Interviewer: The target is a bacterial glycosyltransferase: MILVTVGTQFGFDRLIQWMDEWAAVHPDVDVFAQIGDGDFKPAHMRWTREISPMDFPSVISAASAIVSHAGMGTIISANLSSKTIIIVPRRAGLGEHRNEHQLATARRFSDLPGCRVAETQKQLDTHLASLDSSISASMGAAAGDLSQKIFEFLEREPSA

The starting minibinder is: SKEEFNQFIKEILDYLEKKREKGEIDEEDEDLVGFLLLQAAFGDVTDENKRRILKLMKAVMAKNKKLKKRYKELVKVVEKKLQ

Designer: Every structure and outcome here comes from prediction, not from measurement.

Interviewer: What happens with p.Asp31Pro/p.Leu32Asn/p.Phe42Tyr, in the binder's second helix?

Designer: This variant is predicted to be strongly deleterious. Originally, Asp31 hydrogen-bonds to the backbone of target Gly73, Leu32 rests on target Met72, and Phe42 covers target Met54 and Pro57. The variant cannot be placed reliably, so its contacts are unknown. Proline may disrupt the helix, though the three effects cannot be separated.

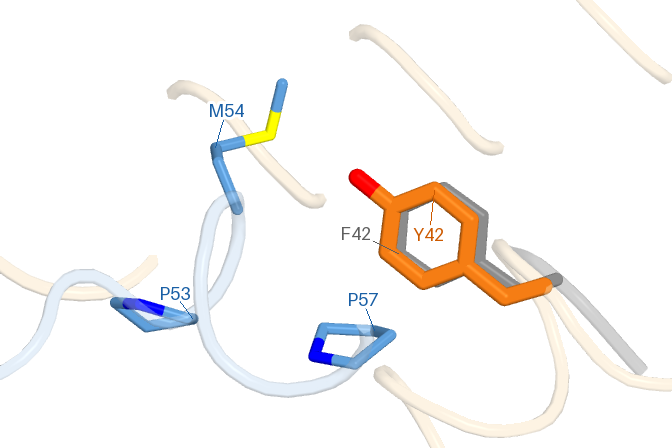
The p.Phe42Tyr site near target Met54 and Pro57, with the old side chain gray, the new one orange and target residues blue. The close-ups each come from a single predicted structure, whose polar contacts are dashed; only those that persist from model to model count as bonds in the text.

Interviewer: And p.Phe42Trp/p.Tyr71Ile?

Designer: Predicted binding is much weaker. Trp42 keeps phenylalanine's partners, but Ile71, in the fourth helix, only grazes target Pro53, where tyrosine sat. Binder Arg70 also loses its hydrogen bond to the backbone of target Ile51. Enlarging one ring and removing another may unsettle this patch.

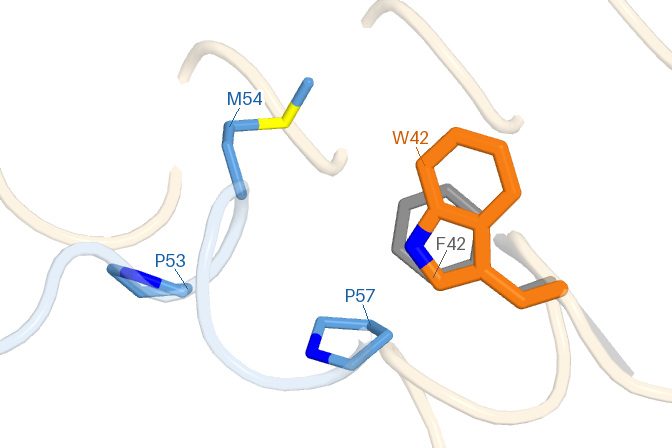
The p.Phe42Trp substitution beside target Pro53, Met54 and Pro57.

Interviewer: How about p.Glu11Trp/p.Leu74Val?

Designer: It is predicted to be neutral, so the parent sequence stays. In the first helix, Trp11 lies against target Ser147 and Phe151, whereas glutamate hardly reached Phe151. Val74 keeps target Met54 and adds Pro53, but binder Leu38 leaves target Pro57, possibly offsetting those gains.

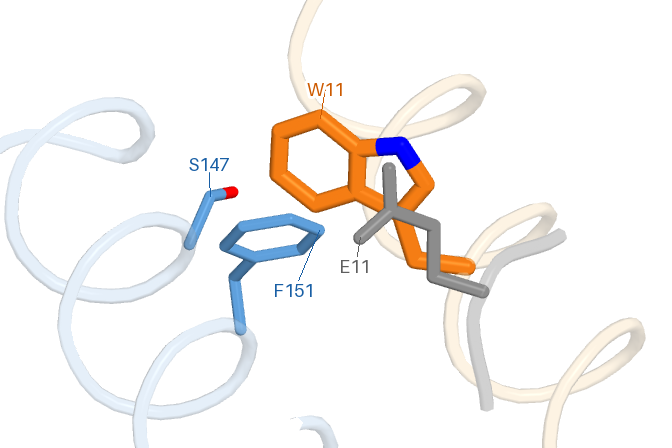
The p.Glu11Trp substitution with target Ser147 and Phe151.

Interviewer: What does p.Glu11Leu/p.Glu30Ala/p.Phe35Leu do?

Designer: It is predicted to impair binding. Leu11 reaches target Phe151, but Ala30 cannot keep glutamate's hydrogen bond to target Gln9. In the second helix, Phe35 spanned target Ile76 and Leu80, while the smaller leucine meets Gly73 and Ile76 and misses Leu80. Either loss could matter.

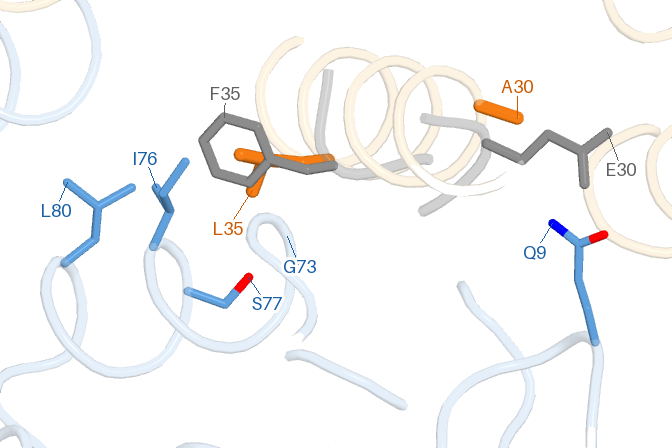
The p.Phe35Leu/p.Glu30Ala pair with target Gln9, Ile76 and Leu80.

Interviewer: And p.Asp31Asn/p.Leu32Val/p.Arg70Val?

Designer: That is predicted to be severely damaging. Val32 still meets target Met72, but Asn31 loses the hydrogen bond to target Gly73. Val70 stays against target Thr8 and Pro53, yet has no side-chain donor for the Ile51 backbone. Losing both polar anchors plausibly outweighs the new bonds at binder Tyr15.

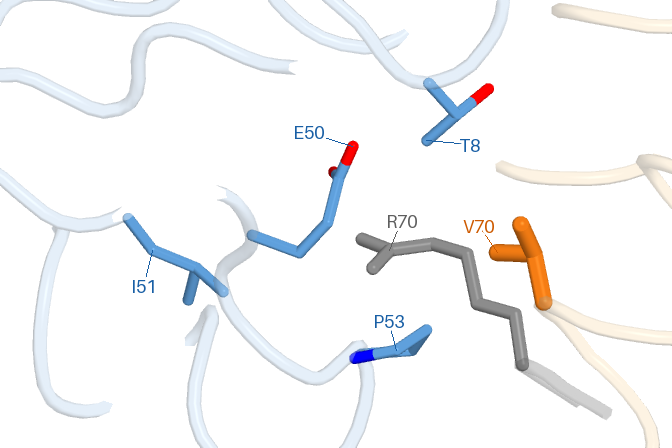
The p.Arg70Val substitution among target Thr8, Ile51 and Pro53.

Interviewer: What about p.Ile12Tyr/p.Lys66His/p.Glu73Ile?

Designer: Predicted binding is far weaker. Tyr12 reaches target Ile76 and Ile150, and His66 bonds to the backbone of target Thr8, both from positions that had little contact. Ile73 keeps target Met54. Binder Phe8 loses target Ile76, and binder Glu27 loses target Gln9, but the contacts don't readily explain so large a drop.

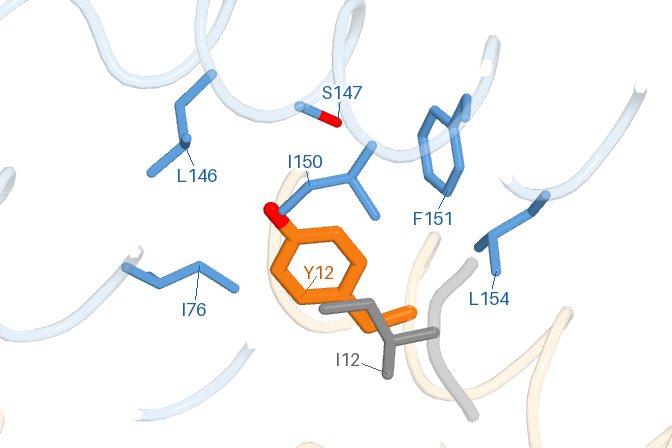
The p.Ile12Tyr substitution near target Ile76, Ile150 and Leu154.

Interviewer: How does p.Tyr15Lys/p.Phe42His/p.Lys66Glu fare?

Designer: It is predicted to be tolerated, without displacing the parent sequence. Lys15 keeps target Leu154 and adds Phe151 and a salt bridge to Glu155. His42 holds target Pro57 but gives up Met54, and Glu66 has no stable partner. Gains and losses may cancel.

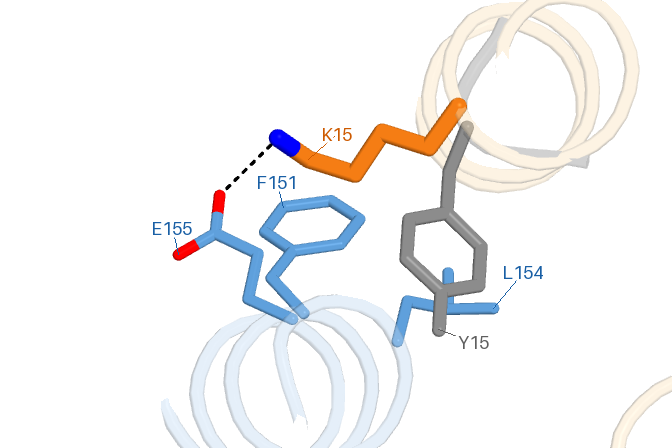
The p.Tyr15Lys substitution with target Phe151, Leu154 and Glu155, the old binder overlaid on the new pose.

Interviewer: And p.Asp31Glu/p.Arg70Tyr?

Designer: This pair is predicted to be beneficial and becomes the parent sequence. Glu31, one carbon longer, trades the bond to target Gly73 for one to His69 and touches Gly71. Tyr70 preserves arginine's contacts with target Thr8, Pro53 and the Ile51 backbone, perhaps doing the same job with a stiffer side chain. Binder Glu27 also gains a salt bridge to target Arg98. Neither substitution can be credited alone.

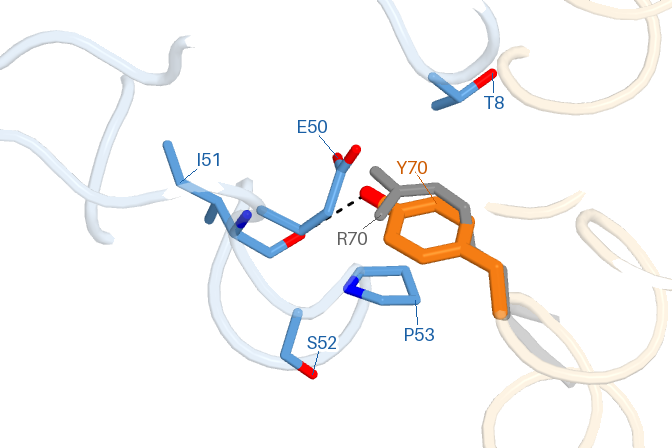
The p.Arg70Tyr substitution among target Thr8, Ile51 and Pro53.

Interviewer: What does p.Phe8Met do?

Designer: It is predicted to improve binding and is carried forward. In the first helix, phenylalanine touched target Ile76, Ser147, Ile150 and Phe151; methionine settles against Leu146, Ser147 and Ile150. A flexible hydrophobic chain may fit that target helix better. Binder Glu31 also shifts from target His69 to bond with the side chain and backbone of Thr8, so some benefit may be indirect.

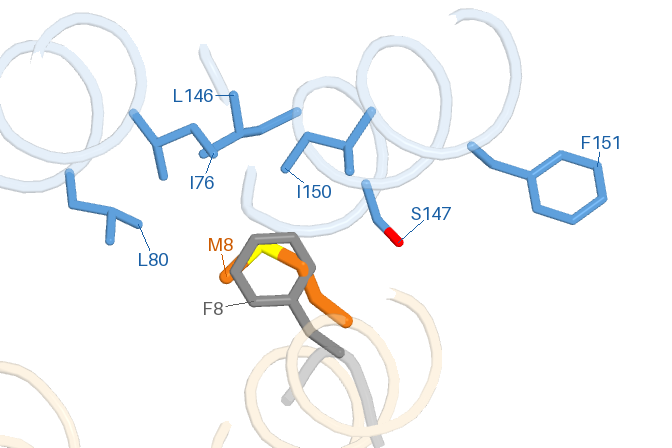
The p.Phe8Met substitution against target Leu146, Ser147 and Ile150.

Interviewer: How about p.Tyr15Phe/p.Glu73Asp?

Designer: The prediction is neutral, and neither is kept. Phe15 retains target Leu154 while swapping Pro158 for Glu157. The shorter Asp73 scarcely reaches target Met54, suggesting that glutamate's contact there contributes little.

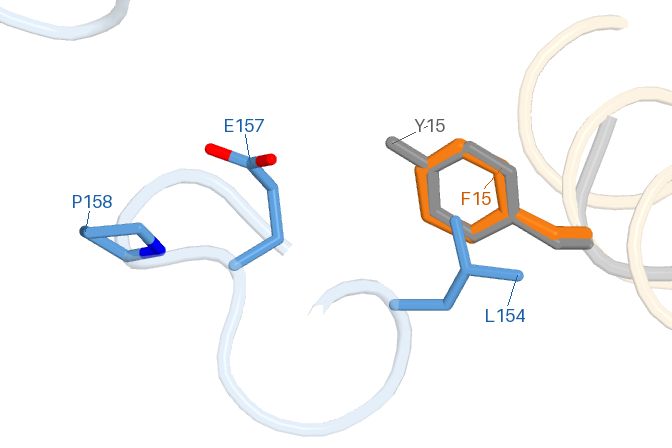
The p.Tyr15Phe substitution with target Leu154, Glu157 and Pro158.

Interviewer: And p.Gln7Asn/p.Glu11Ile/p.Leu38Ile?

Designer: This variant is predicted to be advantageous, and all three join the parent sequence. Ile11 replaces a hydrogen bond to target Ser147 with nonpolar contact and keeps Phe151. Ile38 adds target Pro57 to the Pro53 and Phe56 that leucine touched. Binder position 7 has no lasting contact either way. Better hydrophobic fit is a likely reason, though no substitution is isolated.

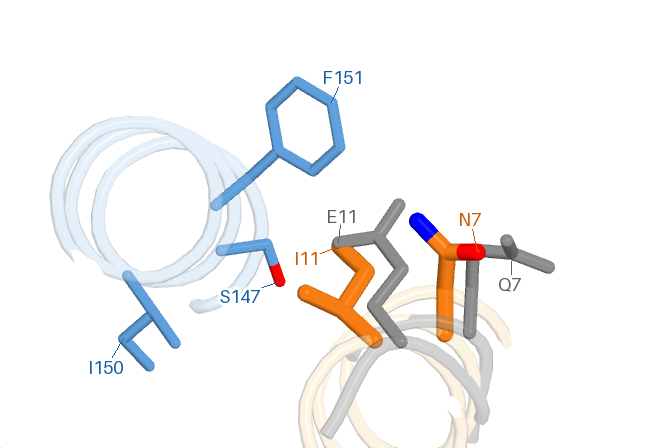
The p.Glu11Ile/p.Gln7Asn pair with target Ser147, Ile150 and Phe151.

Interviewer: What happens with p.Phe35Arg/p.Ile38Leu/p.Leu67Gln?

Designer: Predicted binding is weaker. Arg35 keeps target Gly73 and finds Phe56, but abandons Ile76, Ser77 and Leu80, a largely nonpolar surface that probably suits a charge poorly. Leu38 loses target Pro57. Gln67 adds hydrogen bonds to target Thr8 and Gln9, while binder Glu31 loses its own to the Thr8 backbone.

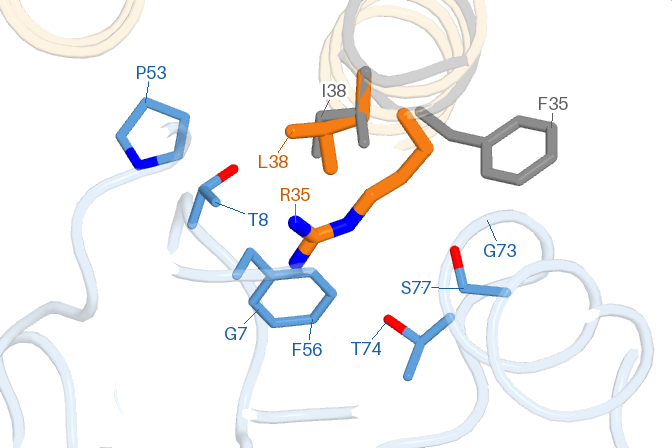
The p.Phe35Arg/p.Ile38Leu pair near target Pro53, Phe56 and Gly73.

Interviewer: And p.Phe35Trp/p.Ile38Val/p.Leu74Phe?

Designer: It is predicted to be strongly deleterious. Trp35 hydrogen-bonds to target Gly73 and Ser77 but loses Leu80. The smaller Val38 keeps only target Pro53, and Phe74 adds bulk with no new partners. The new polar bonds apparently cannot replace the lost hydrophobic coverage.

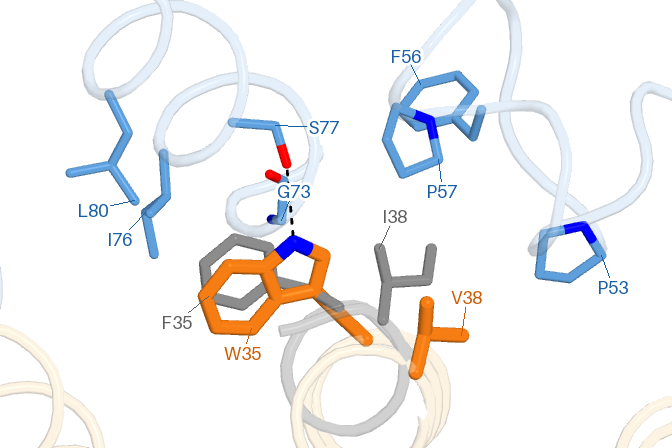
The p.Phe35Trp/p.Ile38Val pair with target Pro53, Gly73, Ser77 and Leu80.

Interviewer: What about p.Tyr15Phe alone?

Designer: Predicted binding is essentially unchanged, so tyrosine stays. Both rings rest on target Leu154, which suggests the hydroxyl is dispensable.

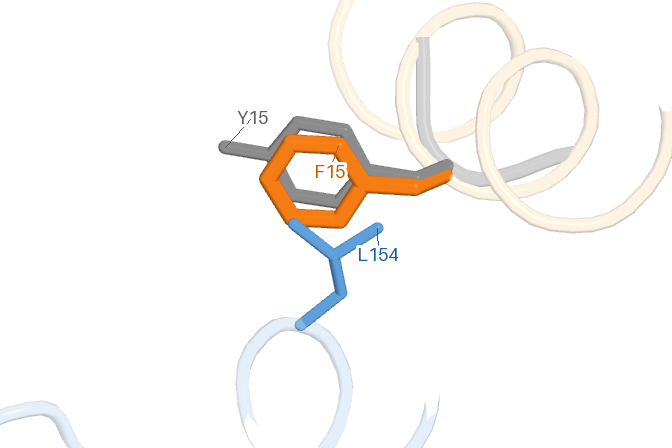
The p.Tyr15Phe substitution beside target Leu154.

Interviewer: How does p.Glu31Thr/p.Lys66Gln/p.Leu74Trp fare?

Designer: It is predicted to impair binding greatly. The short Thr31 loses glutamate's hold on target Gly7 and Thr8. By now, Lys66 bonds to the backbone of target Thr8 and forms salt bridges with Asp37 and Glu50; uncharged glutamine keeps none of these. Trp74 leaves target Met54 for Ser52 and Phe56, retaining Pro53. The broken polar network may explain much of the drop.

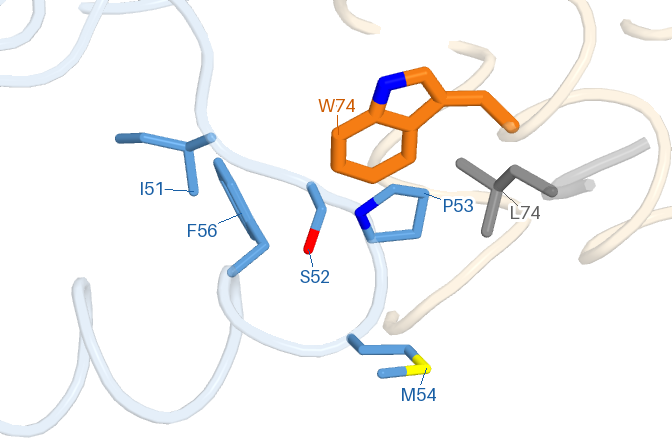
The p.Leu74Trp substitution near target Ser52, Pro53, Met54 and Phe56.

Interviewer: And p.Asp26Glu/p.Glu28Lys/p.Glu31Ser?

Designer: This one is predicted to be damaging. Binder position 26, in a loop, has no stable contact before or after. Lys28 still touches target His101 but loses glutamate's hydrogen bonds to His97 and Gln102, perhaps because its side chain cannot accept them. Ser31 bonds to the backbone of target Gly73 instead of Thr8.

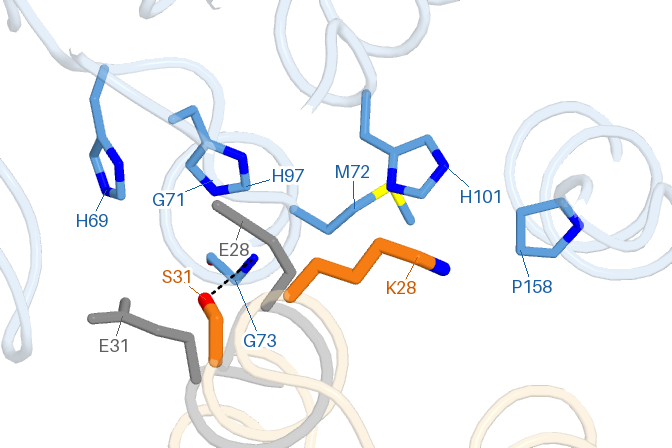
The p.Glu28Lys/p.Glu31Ser pair with target Gly73, His97 and His101.

Interviewer: Which design comes out best overall?

Designer: The one carrying p.Gln7Asn/p.Phe8Met/p.Glu11Ile/p.Asp31Glu/p.Leu38Ile/p.Arg70Tyr. Its predicted binding is far stronger than the starting design's, and its interface is confidently modelled: SKEEFNNMIKIILDYLEKKREKGEIDEEDEELVGFLLIQAAFGDVTDENKRRILKLMKAVMAKNKKLKKYYKELVKVVEKKLQ

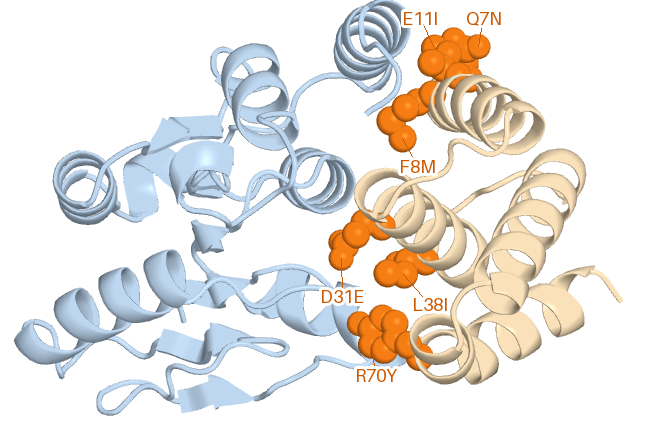
The final complex, target pale blue and binder pale orange, with side chains that differ from the start as orange spheres.

Interviewer: What does this target want from a binder?

Designer: The predictions favor well-fitted hydrophobic side chains around a polar network. On the binder's first helix, they favor flexible Met8 and nonpolar Ile11 against the target helix from Leu146 to Phe151, while position 15 is permissive. On the second, they favor Phe35 spanning target Ile76 and Leu80, and Ile38 across target Pro53, Phe56 and Pro57.

For the polar network, they favor binder glutamates at 27, 28, 30 and 31, facing target Arg98, His97, Gln9 and Thr8 respectively. The fourth helix supplies positive Lys66 for target Asp37 and Glu50, and Tyr70, which both covers target Pro53 and bonds to the Ile51 backbone.

They disfavor losing the acid at binder position 31, replacing Phe35, and putting larger rings at 42 or 74. Those warnings all come from combined substitutions, so each is tentative.